Researcher: The target is a GAE domain-containing protein from Actinomycetota.

Target sequence: MLAITEDAAAAIESIVSSSGLPAGAGLRITQELNMEAEGKARTDLRLSLVESAEAGDQVLEGTQIFLEPEAAEFLDNKLLDADVEGEEVRFSLDVQAESL

Starting minibinder: DLSYKKLFDYRLSIFEFDDELFDYFEDALDDFLNDDLDEEEYEEILEEAYEIFRRYYPDYSDEEAFYLFRNYLRLVKIKLKKKKQ

The predicted pose of the binder on its target:
Amino acid sequence: MLAITEDAAAAIESIVSSSGLPAGAGLRITQELNMEAEGKARTDLRLSLVESAEAGDQVLEGTQIFLEPEAAEFLDNKLLDADVEGEEVRFSLDVQAESL
Amino acid sequence: DLSYKKLFDYRLSIFEFDDELFDYFEDALDDFLNDDLDEEEYEEILEEAYEIFRRYYPDYSDEEAFYLFRNYLRLVKIKLKKKKQ
């Protein structure tokens, strides 16, 4: 299951609370295939504000984060962190520290 | 405000495909979508495609590599169906 840092949780709460969206709102994480004609094909995670979770989304308890099922599979062993400077937020992923 | 702000729409790159790999997958799967292959031939192509995929991306664990490969094939199939329309 995706883990998040305190910095990431705080950043997401701030983003959602500042949005003016209704109480069921959150940040949805989806996979997006980017197939630009002259750019390289890549898989991105897209973090976007939504009014509510979609059917089948994983909702991380105690958070306002909704994971699309395919994204949830990839994120199962990841840690989401955020670095906030002023109004700029940068998200990053690391692998969770697990004993073998 | 129901229109939620476009101000937050963030992308985090997790995987970048080699252009030649994408072209290979697109060509290989196009025959299946046009009913040119039976299921056995399709499975053989997928096995070859996975071996090629692993040569391009050797640093992932087997579990992550299989997940990315499976998800990538699904995305390529969606793209091919859009082109067919």

Modeller: Every structure and outcome here is a prediction, with no measured affinity behind it.

Researcher: How does the binder fare with F15L and N71K?

Modeller: It comes out behind the start in the prediction. The binder's Phe15, in its strand, pairs backbones with target Thr43, and its Asn71, in the third helix, hydrogen-bonds to target Gln31. Lysine may be too long for that bond, but the mutant has no reliable pose to check.

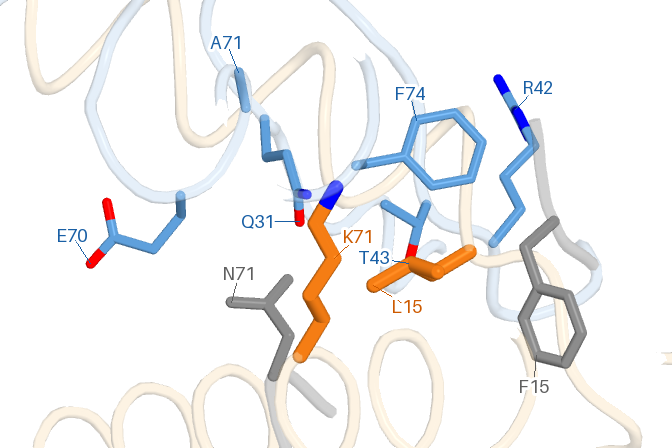
F15L and N71K overlaid on the earlier pose near target Thr43 and Gln31, with old side chains gray, new ones orange and target residues blue. These views use one predicted model apiece and draw its polar contacts as dashes; the description keeps to bonds found in a majority of the models.

Researcher: What about E16I with E64Y?

Modeller: This also comes out behind, with uncertain placement. The binder's Glu16 rests against target Arg42, and its Glu64 forms a salt bridge with target Lys78. Tyrosine cannot supply that charge, which may contribute.

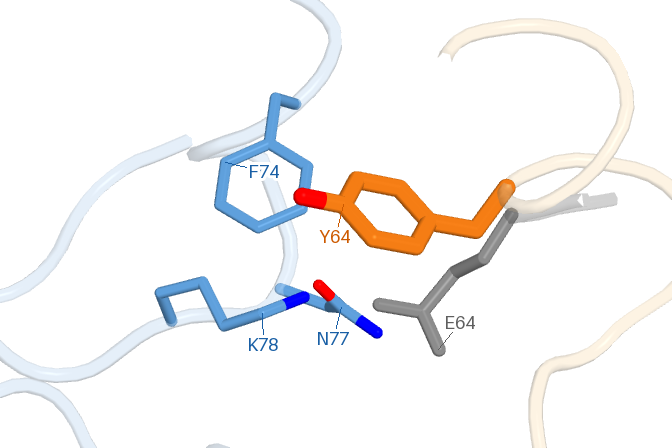
E64Y overlaid on the earlier pose near target Asn77 and Lys78.

Researcher: Y10F and R70Q?

Modeller: The prediction puts them behind, without a settled pose. The binder's Tyr10 lies against target Leu47, Arg90 and Phe91 and hydrogen-bonds to the Phe91 backbone. Phenylalanine lacks the hydroxyl, a plausible cost, while the binder's Arg70 has no steady contact to lose.

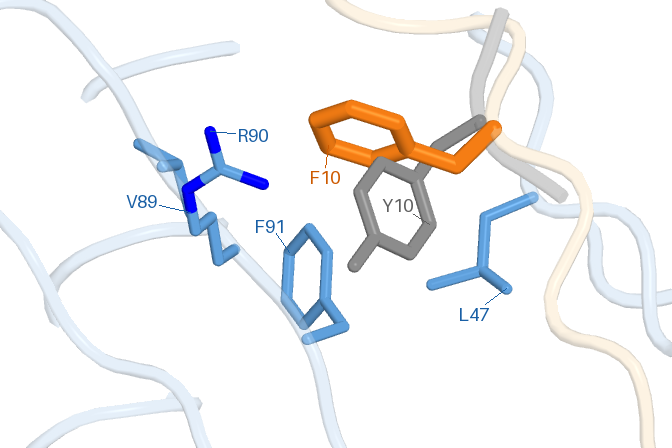
Y10F near target Leu47, Arg90 and Phe91.

Researcher: L68V and N71F, both in the third helix?

Modeller: Behind, and not confidently docked. The binder's Leu68 only grazes target Phe74. A phenyl ring cannot reproduce Asn71's hydrogen bond to target Gln31, so that is the likelier loss.

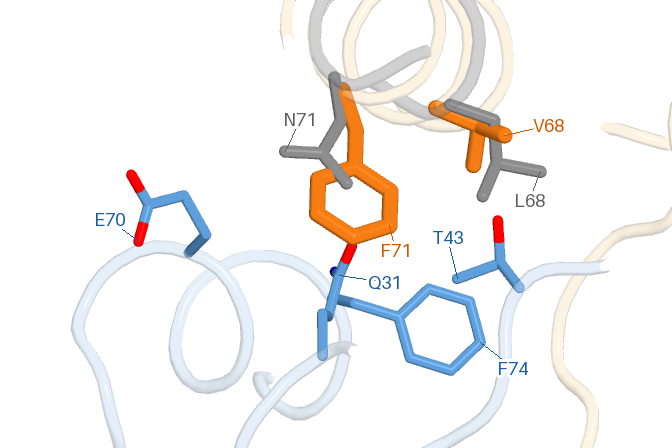
L68V and N71F overlaid on the earlier pose near target Gln31 and Phe74.

Researcher: R11M with F17L?

Modeller: The pair comes out behind, again with no dependable pose. Methionine removes the binder's Arg11 from near the like-charged target Arg46, but forfeits its salt bridge to target Glu32. Leucine also offers less surface than Phe17 to target Ala41 and Arg42.

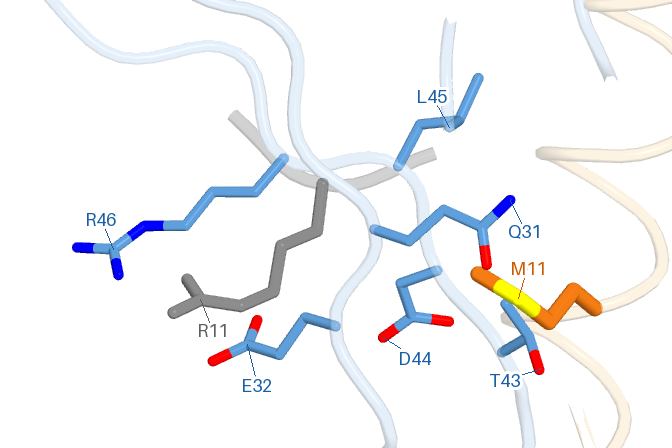
R11M overlaid on the earlier pose near target Glu32 and Arg46.

Researcher: L2N and E16N?

Modeller: This mutant comes out ahead in the prediction and becomes the current lead. Binder position 2 has no steady contact either way, and Asn16 merely brushes target Ala41 and Arg42, where glutamate lay against Arg42. The contacts don't explain the gain.

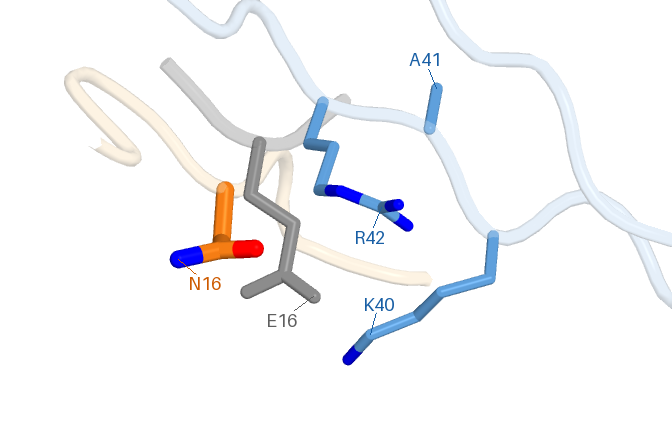
E16N near target Ala41 and Arg42.

Researcher: S13F, I14R and D19E?

Modeller: They come out far behind the current lead, with no trustworthy pose. The binder's Ser13 and Asp19 make only glancing contacts, but its Ile14 sits against target Thr43, Leu45 and Phe74. In that arrangement, arginine would bring charge into a largely hydrophobic spot, though the edits aren't separated.

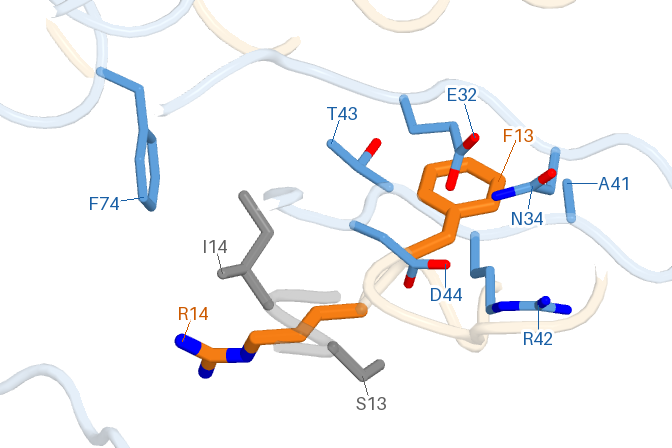
S13F and I14R overlaid on the earlier pose near target Thr43, Asp44 and Phe74.

Researcher: K5A, L12E and N71K?

Modeller: The prediction places this far behind and leaves the pose unresolved. The binder's Lys5 hardly reaches target Leu49. Its Leu12 nestles against target Ser92 and Leu93, where glutamate could be costly to bury, and Asn71's contacts with target Gln31 and Leu33 are also at risk.

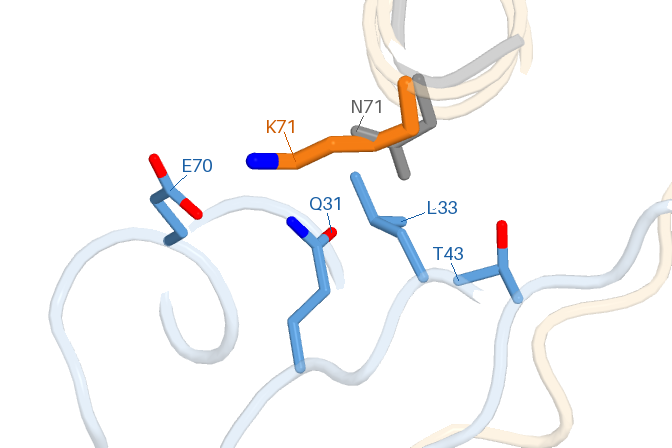
N71K overlaid on the earlier pose near target Gln31 and Leu33.

Researcher: F17Y with F22N?

Modeller: Far behind, with no convincing placement. Tyrosine keeps the ring that the binder's Phe17 lays on target Ala41 and Arg42. Asparagine removes the first-helix ring covering target Met35 and Gly39, which seems more disruptive.

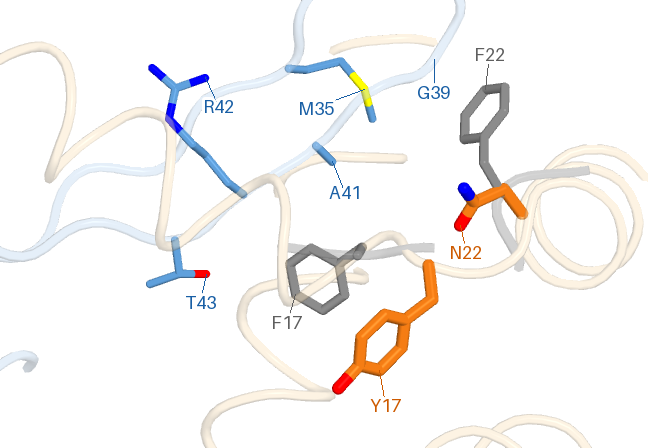
F17Y and F22N overlaid on the earlier pose near target Met35 and Arg42.

Researcher: F8G, Y10F and Y67F?

Modeller: These come out behind, and the docking is uncertain. The binder gives up Phe8's packing on target Ile15, Leu27, Leu47, Leu49 and Phe91. It also loses the hydroxyls of Tyr10 and Tyr67, which hydrogen-bond to target Phe91 and Gln31 respectively. No single edit can be blamed.

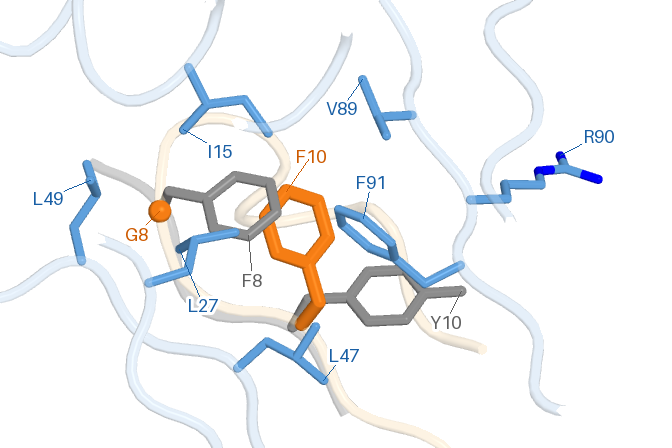
F8G and Y10F near target Leu47, Leu49 and Phe91.

Researcher: K5R and L68Y?

Modeller: That mutant comes out behind, without a firm pose. The binder's Lys5 just skims target Leu49 and its Leu68 has no steady contact, so the contacts offer no explanation.

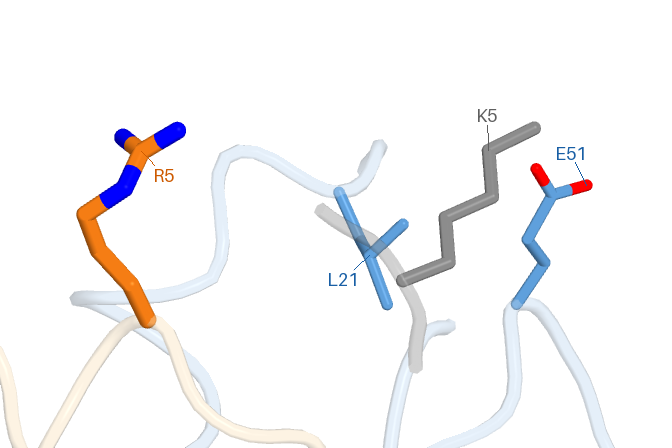
K5R overlaid on the earlier pose near target Leu21 and Glu51.

Researcher: F8G, F17Y and E64D?

Modeller: Together they come out ahead in the prediction, making a new current lead. The binder's Gly8 trades hydrophobic packing for a backbone hydrogen bond with target Leu49. Tyr17 keeps the old ring's contacts and adds a hydrogen bond to target Thr43, while Asp64 preserves the salt bridge to target Lys78. The binder's Tyr10 gains contact with target Ile15 but loses its bond to Phe91, so that bond appears dispensable here. F8G and F17Y both featured in losing mutants, so accompanying edits matter.

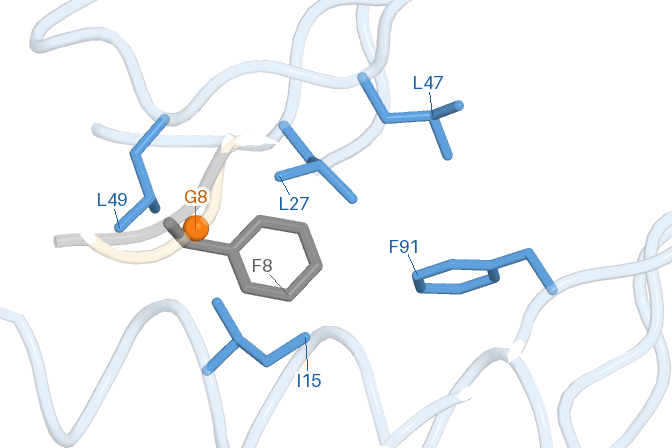
F8G near target Ile15, Leu49 and Phe91.

Researcher: I14L, F15M and K82F?

Modeller: The result comes out far behind, with no reliable pose. The binder's Ile14 and Phe15 both pair with target Thr43 through the backbone, and its Lys82 scarcely meets target Met35. Leucine favors strands less than isoleucine and may fit target Leu45 and Phe74 differently, but that is conjecture.

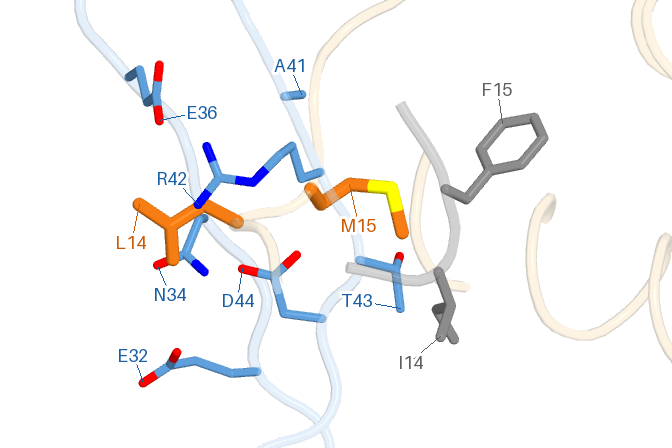
I14L and F15M overlaid on the earlier pose near target Arg42 and Thr43.

Researcher: S13F with E63H?

Modeller: This comes out ahead and takes over as the current lead. The binder's Ser13 hydrogen-bonded to target Asp44, whereas Phe13 pairs backbones with target Leu45 and covers Leu45 and Phe74. The binder's Ile14 now lies against target Arg42, suggesting the strand has rearranged. In the third helix, Glu63 only brushed target Asn77, but His63 hydrogen-bonds to it and to the backbone of target Glu73 and Phe74. Either edit could drive the gain. Meanwhile, the binder's Tyr10 regains its bond to target Phe91 and Gly8 loses its bond to target Leu49.

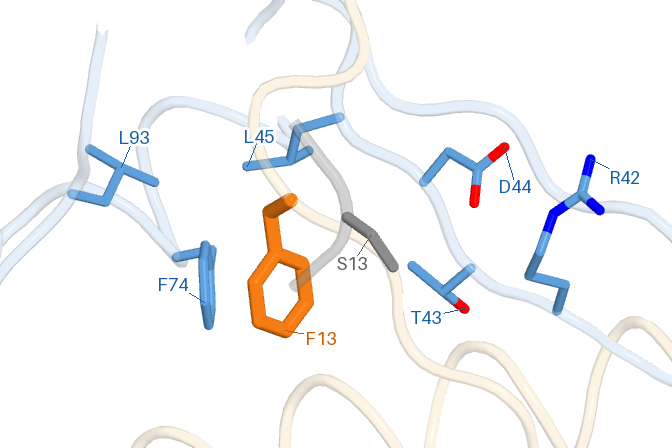
S13F near target Asp44, Leu45 and Phe74.

Researcher: D1N, L7P and V76I?

Modeller: They come out far behind in the prediction. The binder's Leu7 packs against target Ile15, Leu27 and Phe91, while proline only grazes target Leu49, and Tyr10's bond to target Phe91 disappears. Asn1 removes a like-charge approach to target Glu87, and Ile76 loses a faint contact with target Met35. Proline disturbing the loop before the strand is a plausible cause.

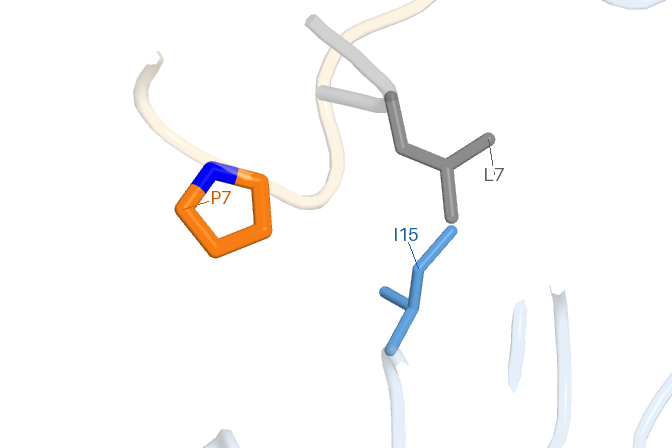
L7P near target Ile15, with the old binder overlaid on the new pose.

Researcher: D9G, I14R and K79Y?

Modeller: The mutant comes out ahead, becoming the current lead. The binder's Arg14 forms a salt bridge with target Asp44, despite nearby target Arg42 and Arg46. Tyr79 keeps lysine's contact with target Met35 and adds Glu38. Those gains may outweigh two lost salt bridges, from the binder's Asp9 to target Arg46 and from its Arg11 to target Glu32. S13F and I14R lost together earlier, alongside D19E, so their value seems to depend on the rest of the binder.

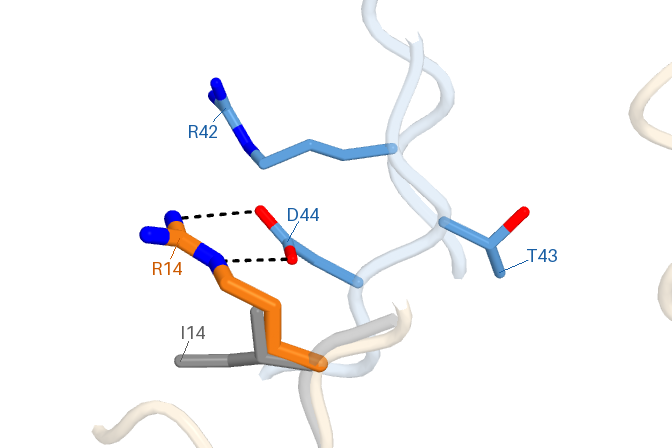
I14R near target Arg42 and Asp44.

Researcher: D1N, S3Y and Y67F?

Modeller: They come out about level in the prediction, so the current lead stays. The binder's Asn1 brushes target Glu87, and position 3 still has no steady contact. Phe67 keeps tyrosine's packing on target Thr43 and Phe74 but loses the hydrogen bond to Gln31, suggesting the ring matters more than the hydroxyl.

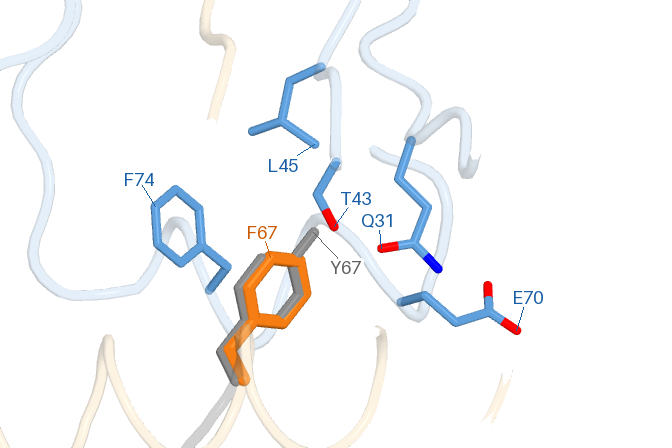
Y67F near target Gln31, Thr43 and Phe74.

Researcher: Which design is best overall?

Modeller: The one carrying L2N, F8G, D9G, S13F, I14R, E16N, F17Y, E63H, E64D and K79Y. It comes out far ahead of the start, with a confidently predicted interface.

Final sequence: DNSYKKLGGYRLFRFNYDDELFDYFEDALDDFLNDDLDEEEYEEILEEAYEIFRRYYPDYSDHDAFYLFRNYLRLVKIYLKKKKQ

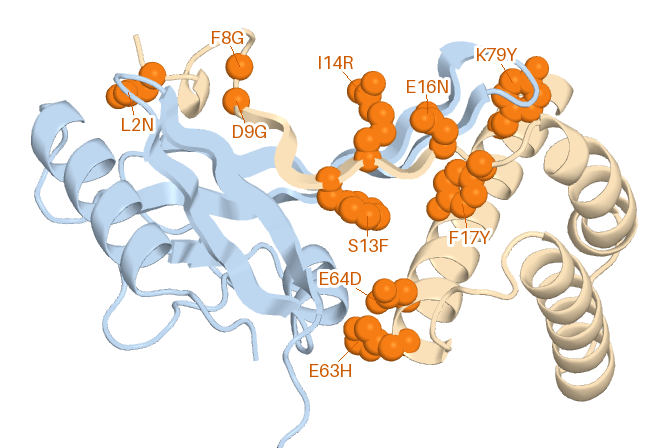
The final complex, with the target pale blue, the binder pale orange and side chains that differ from the start as orange spheres.

Researcher: What does this target want from a binder?

Modeller: The predictions favor binder positions 10 to 17 pairing backbones with target Leu47, Leu45, Thr43 and Ala41. Along that stretch, they favor tyrosine at 10 against target Phe91, leucine at 12 against target Leu45 and Leu93, and tyrosine at 17 bonding to target Thr43. An aromatic at 13 covers target Phe74, and in that arrangement arginine at 14 can reach target Asp44.

From the binder's helices, they favor rings at 22 and 79 over target Met35 and at 67 over target Phe74. Polar partners complete the interface: histidine at 63 for target Asn77, an acid at 64 for target Lys78, and asparagine at 71 for target Gln31.

They disfavor proline at binder position 7, charge at 12, a small polar residue at 22, and lysine or phenylalanine at 71. Each appears only alongside other edits, so these cautions remain inferences.